The target is an NADH-ubiquinone oxidoreductase complex 1/LYR family protein from the fungal group leotiomyceta, and the sequence shown may be one domain of it. The site is mostly helical, with some loop residues, and mixes hydrophobic side chains with charged ones, chiefly arginines.

Target sequence: MTTPQLRHQVIQIYKELLFLGREYPLGYQFFRERLHRAFASQAHVTDEAKIVDGIRRAEYVKKEIEAL

Starting binder, a nanobody (VHH): EVQLVESGGGVVQPGGSLRLSCAASGFTFSDYSMYWYRQAAGIERELIASIDSDGSTAYVDSVKGRFTISRDNSENTMYLQMNSLRAEDTGLYYCAKPRDGDDDNSIYSLLGKRVWGQGTLVTVSS

Predicted structure:
């Protein structure tokens, strides 16, 4: 239930941010590179509570981009 | 205590140049991306340029080719070279850093709360 579904959620929010990042002021290439770096730096994290917190932070950034 | 002090603003004619500086203290400057924002009257601060910890840069389209961001980690100082200035570049220019912990690996490096300097005024008038 938890780990495979959390991995799916991580992939979904990543894809959503990739799509929304086209509106980022410094350009899409910069946004993609920073987004990849942020998600890649968390690839080793297995603690489900930390993964959920990471999703929450990514959702915050999603809301900020949508408000641009 | 983190401090960011901008300098180098002034009055300049269209087509002129200015170089802004941001002196940083109270943190490990070389670990963080740094940003320039500007604010015209009646408008929210807008991000105009970034430089990450390894020196990679990015700009908004309105300043590409005219502005150059750079950093000198040995002097804890970031710069903004502004060339071919236009009236629409008039505003208060701020340097900014991410909050502690929001390094280049944080999603908040893209959009998050910043620590701000006091700003330096750039006026471009004919």
């Amino acid at each position: 239930m938890t780990t495979p579904q959390l991995r799916h959620q991580v992939i979904q929010i990543y894809k959503e941010l990739l799509f929304l990042g086209r509106e980022y002021p410094l350009g899409y290439q910069f946004f993609r590179e920073r987004l990849h770096r942020a998600f890649a730096s968390q690839a080793h994290v297995t603690d489900e509570a930390k993964i959920v917190d990471g999703i929450r932070r990514a959702e915050y950034v999603k809301k900020e981009i949508e408000a641009l | 205590e983190v401090q960011l002090v901008e300098s180098g603003g002034g009055v300049v004619q269209p087509g002129g140049s200015l170089r802004l500086s941001c002196a940083a203290s109270g943190f490990t400057f070389s670990d963080y991306s740094m940003y320039w924002y500007r604010q015209a009257a009646g408008i929210e601060r807008e991000l105009i340029a970034s430089i990450d910890s390894d020196g990679s840069t990015a700009y908004v389209d309105s300043v590409k080719g005219r502005f150059t961001i750079s950093r000198d980690n040995s002097e804890n100082t970031m710069y903004l070279q502004m060339n071919s200035l236009r009236a629409e570049d008039t505003g208060l220019y701020y340097c900014a850093k991410p909050r502690d912990g929001d390094d280049d690996n944080s999603i908040y490096s893209l959009l998050g709360k910043r620590v701000w300097g006091q700003g330096t005024l750039v006026t471009v008038s004919s």

All structures here are computer models, and the effects on binding are predicted from them rather than measured. Numbering runs sequentially along each chain, not by an antibody scheme.

At the start, the binder's CDR3 loop makes most of the contacts, while CDR1 reaches target R34, and CDR2 and the framework cover target P25, L26 and F30. Each step makes substitutions in the template, the best binder so far, and they carry forward only if they improve on it.

## Step 1

What do S106N and Y108P do in CDR3?

Prediction: The variant is predicted to bind worse. Binder Y108 lies against target R57, Y60 and V61, whereas proline sits by target Y24, F30, F31 and R34. Binder N106 picks up target R57, but probably cannot make up for the missing ring.

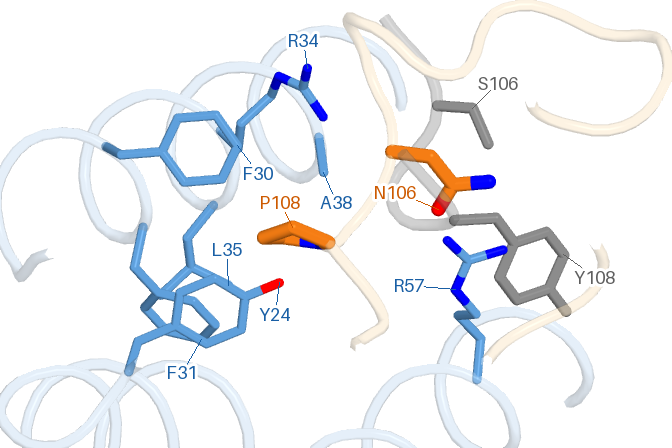
Y108P and S106N near target Y24, F31 and R57, with the old binder laid onto the new pose (old side chains gray, new ones orange, target residues blue). Only one of the repeated predictions is pictured each time, with dashes for its possible hydrogen bonds; only those that persist from model to model count as bonds in the text.

## Step 2

How does the binder fare with S33H and L111P?

Prediction: It is predicted to bind far worse. In the template, S33 hydrogen-bonds to target R34, and L111 rests on target V61, E64 and I65. The variant cannot be placed reliably, so its contacts are unknown, though proline may distort CDR3.

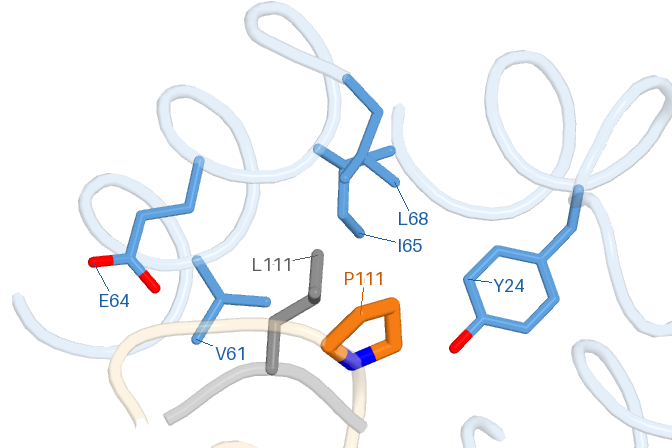
L111P beside target V61, E64 and I65.

## Step 3

What if L111P comes with Y108L?

Prediction: This pair is also predicted to bind far worse. Both original side chains lean on the target helix around V61, and without them no dependable binding arrangement emerges. The recurring proline is a suspect, but is never tested alone.

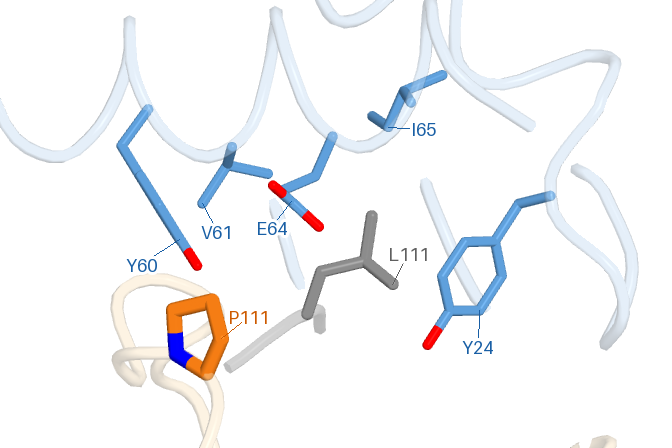
L111P near target V61, E64 and I65, with the variant laid onto the earlier design's pose.

## Step 4

What follows from I107V and Y108L?

Prediction: The design is predicted to bind worse. Binder residue 107 moves from target A38, R57 and V61 to L35 and F39. Leucine at 108 keeps target R57 and V61 but loses Y60. Both replacements are hydrophobic yet smaller, which suggests that size and shape matter here.

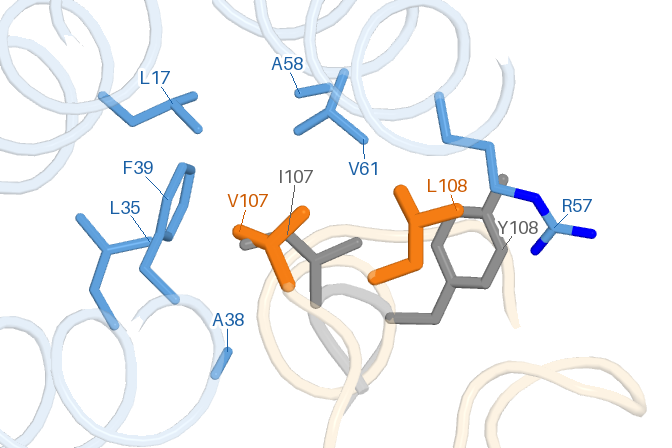
I107V and Y108L among target L35, F39, R57 and V61.

## Step 5

How do S50N in CDR2 and L111H in CDR3 affect binding?

Prediction: Far worse binding is predicted. Binder S50 only grazes target L26 and F30, while binder L111 meets target V61, E64 and I65. Polar replacements may suit these largely nonpolar surfaces poorly, but there is no trustworthy model of the complex to confirm it.

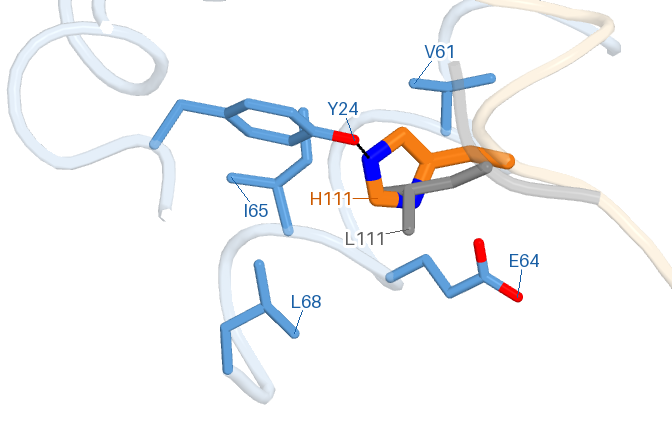
L111H with target Y24, V61, E64 and I65.

## Step 6

And if L111H is paired with L110V?

Prediction: The result is predicted to bind worse. Binder L110 nestles against target F31, R34 and L35, with a backbone hydrogen bond to target Y24; valine trades all this for target F30. Binder H111 hydrogen-bonds to target Y24 and E64 but leaves I65. The binder also shifts, losing hydrogen bonds to target R34 and S41, and the new contacts apparently do not compensate.

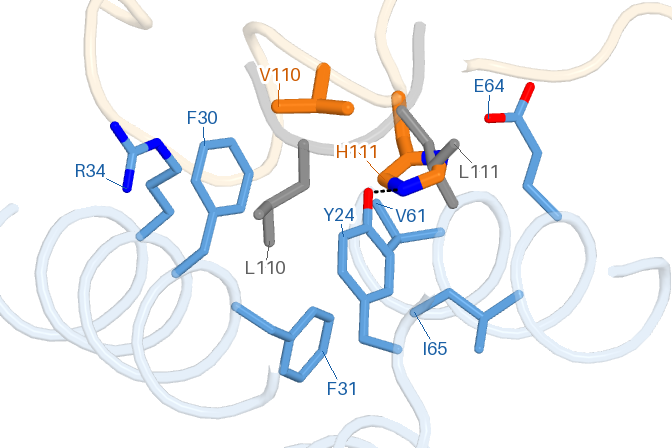
L111H and L110V near target Y24, F30, F31 and E64.

## Step 7

What happens with D52S in CDR2 and S109G in CDR3?

Prediction: This version is predicted to bind worse. Glycine removes the hydrogen bond from binder S109 to target R34, while the new S52 forms one where aspartate made little contact. That exchange alone does not explain the result; a more flexible loop or less negative charge near the arginines may contribute.

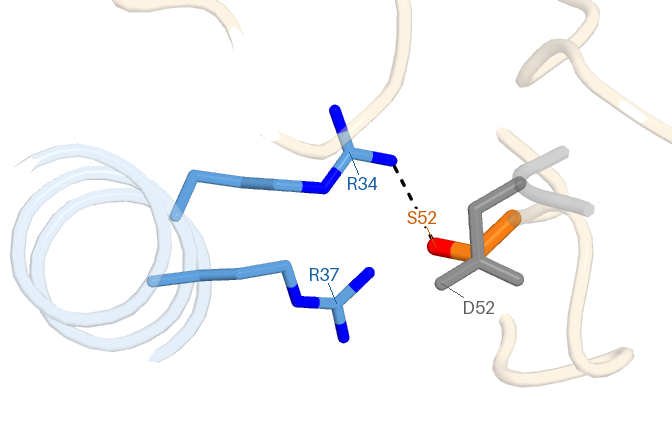
D52S beside target R34 and R37.

## Step 8

What is the effect of S50L with L111V?

Prediction: The variant is predicted to bind better, and becomes the template. Leucine at 50 settles against target L26 and F30, which serine only brushed, while valine at 111 retains target V61, E64 and I65. Binder I107 also exchanges target A38 for A58. Fuller burial of the hydrophobic patch by binder L50 is a plausible cause, though neither substitution is isolated.

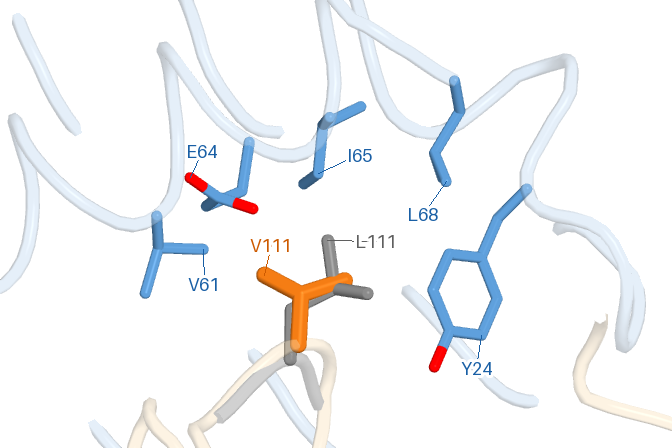
L111V alongside target V61, E64 and I65.

## Step 9

How does the new template respond to Y59R and S106F?

Prediction: With them, it is predicted to bind far worse. Binder residue 59, in CDR2, stays at the fringe near target L26. Phenylalanine at 106 reaches target R57, where serine merely skimmed target A38, and binder S109 loses its hydrogen bond to target R34. These modest changes leave so large a drop unexplained.

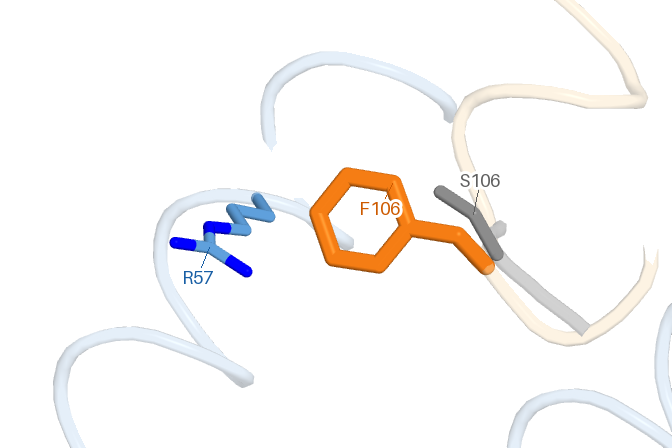
S106F next to target R57.

## Step 10

What do L50I and S106G change?

Prediction: The binder is predicted to bind worse. Isoleucine still covers target L26 and F30, and glycine, like serine, hardly meets target A38. Elsewhere, binder S33 and D104 lose their polar links to target R34, as does binder N105 to target S41. A looser CDR3 or isoleucine's different branching could be responsible.

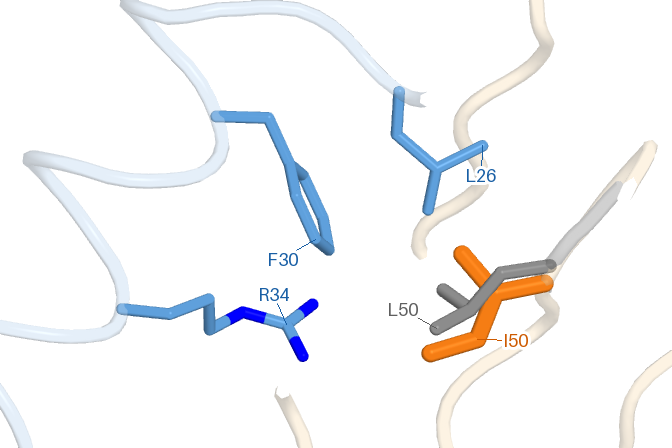
L50I with target L26, F30 and R34.

## Step 11

What comes of S33E together with L110F?

Prediction: This combination is predicted to bind far worse. Glutamate turns the hydrogen bond with target R34 into a salt bridge, and phenylalanine keeps leucine's contacts with target Y24, F31, R34 and L35. However, binder D104 loses its salt bridge to target R34, and binder N105 its hydrogen bond to target S41. The larger ring may displace CDR3, or glutamate may compete for the arginine.

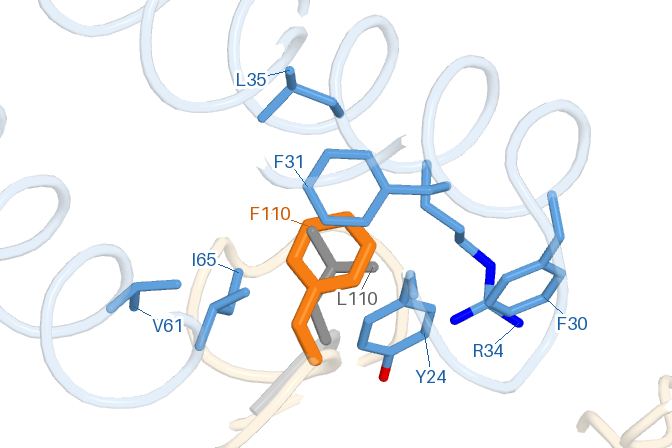
L110F among target Y24, F31, R34 and L35.

## Step 12

How do I107V and Y108L fare on the template carrying L50 and V111?

Prediction: Once again the pair is predicted to bind worse. Valine loses target A58, and leucine loses target V61. Binder L110 and V111 also slip off target L35 and I65 respectively, suggesting that the smaller side chains loosen the fit further along the loop.

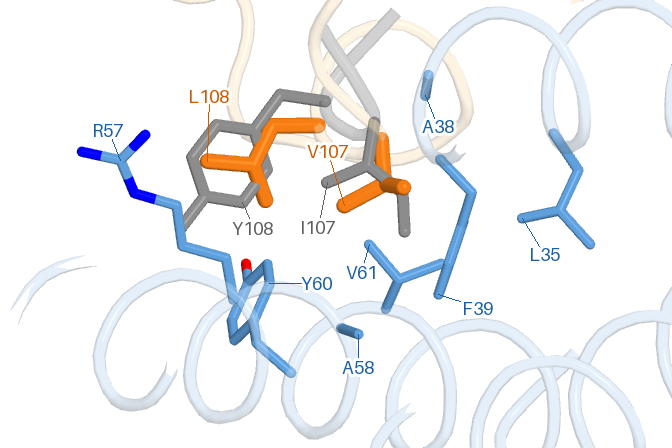
I107V and Y108L near target F39, A58, Y60 and V61.

## Step 13

What about D104Q and Y108M?

Prediction: The design is predicted to bind far worse. Neutral glutamine gives up aspartate's salt bridge to target R34, and methionine holds target R57 and Y60 but not V61. Binder N105 and V111 also lose target S41 and I65 respectively. Charge pairing and hydrophobic fit probably both suffer.

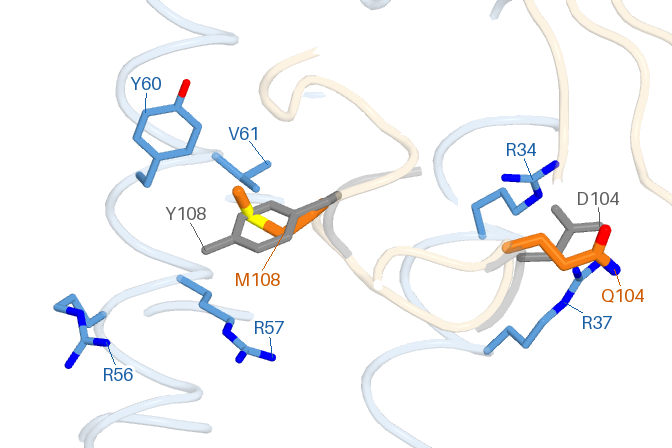
Y108M and D104Q with target R34, R37, R57, Y60 and V61.

## Step 14

What happens when L50S accompanies I107D?

Prediction: Binding is predicted to be far worse. In the template, L50 covers target L26 and F30, and I107 sits among target F39, R57, A58 and V61. The variant finds no reliable placement. Burying a charge in that mostly nonpolar pocket is likely costly, even with an arginine nearby.

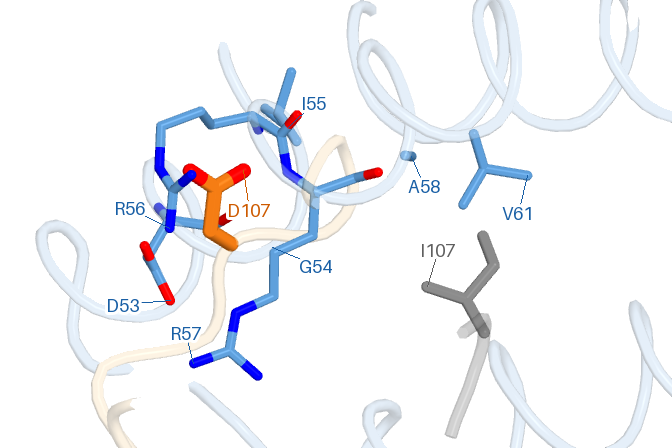
I107D near target R57, A58 and V61, with the variant laid onto the earlier design's pose.

## Step 15

And when L50S comes with D102Y?

Prediction: This variant is predicted to bind worse. Serine at 50 keeps target F30 but loses L26, while binder residue 102 makes no lasting contact in either form. That points tentatively to the missing leucine, and a new hydrogen bond from binder Y35 to target R34 seems insufficient to compensate.

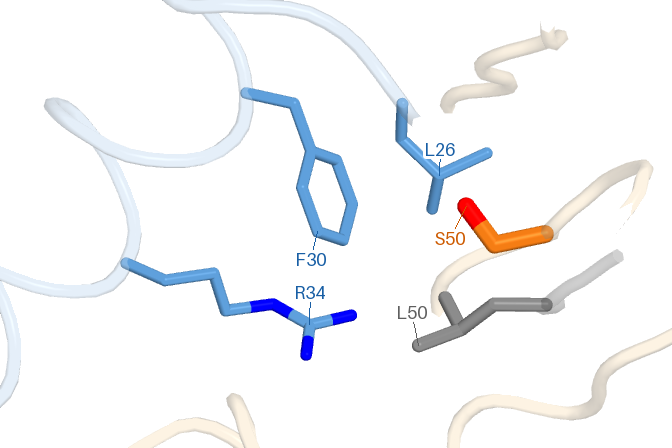
L50S beside target L26, F30 and R34.

## Step 16

What do S33D in CDR1 and A58F in CDR2 bring?

Prediction: The design is predicted to bind better, and both substitutions enter the template. Aspartate replaces serine's hydrogen bond to target R34 with a salt bridge. Phenylalanine meets target L26 and F30 as alanine did, but offers more nonpolar surface. Either or both may outweigh the links to target R34 that binder D104 and S109 lose.

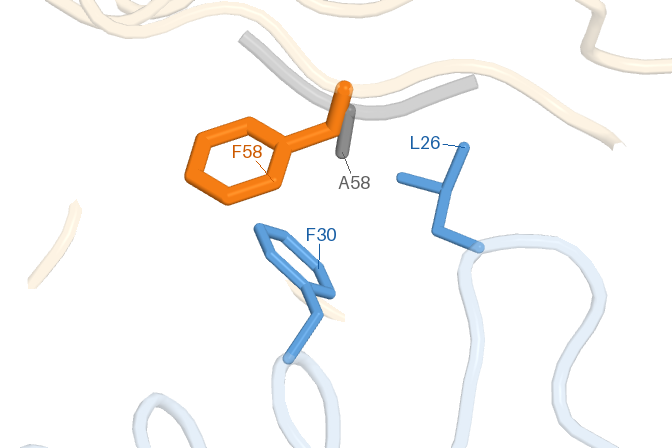
A58F against target L26 and F30.

## Step 17

How do I107F and Y108Q affect this template?

Prediction: The variant is predicted to bind far worse. Phenylalanine retains target A38, F39 and V61 but loses R57, and glutamine keeps none of tyrosine's hold on target R57, Y60 and V61. Polar links to target R37 and S41 also go, although others form to target R34. Losing the tyrosine is a likely cause, and crowding at 107 may add to it.

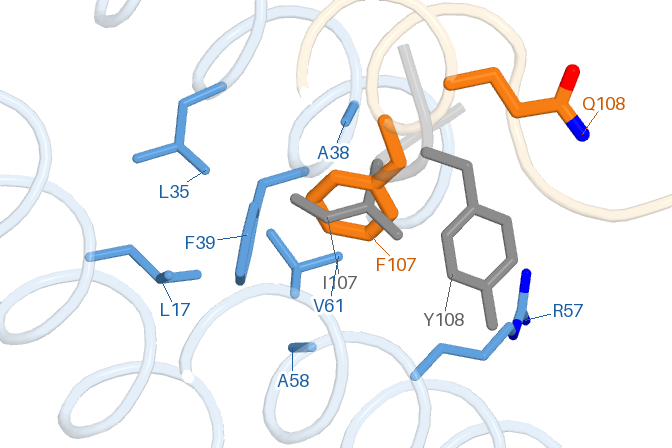
I107F and Y108Q among target A38, F39, R57 and V61.

## What does this target want from a binder?

The best design carries S33D, S50L, A58F and L111V. It is predicted to bind far better than the start, with a confidently modelled interface.

Final sequence: EVQLVESGGGVVQPGGSLRLSCAASGFTFSDYDMYWYRQAAGIERELIALIDSDGSTFYVDSVKGRFTISRDNSENTMYLQMNSLRAEDTGLYYCAKPRDGDDDNSIYSLVGKRVWGQGTLVTVSS

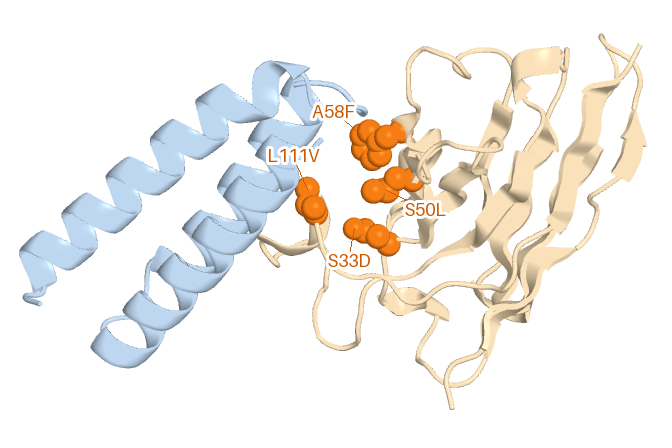
The whole final complex, with the target pale blue, the binder pale orange and the side chains that differ from the start as orange spheres.

The predictions favor a closely fitted hydrophobic CDR3: isoleucine at 107 against target A38, F39 and V61, tyrosine at 108 along target R57 and Y60, leucine at 110 by target F31 and L35, and valine or leucine at 111 by target E64 and I65. In CDR2, they favor leucine at 50 and phenylalanine at 58 over target L26 and F30. Around these patches, they favor aspartates at 33 and 104 paired with target R34 and R37, plus the backbone hydrogen bond between binder N105 and target S41.

Because substitutions come in pairs, each single preference is an inference. With that caution, the predictions disfavor designs that put proline or histidine at 111, shrink, enlarge or charge 107, replace the binder's Y108 or L110, neutralize its D104, or add glycine at 106 or 109.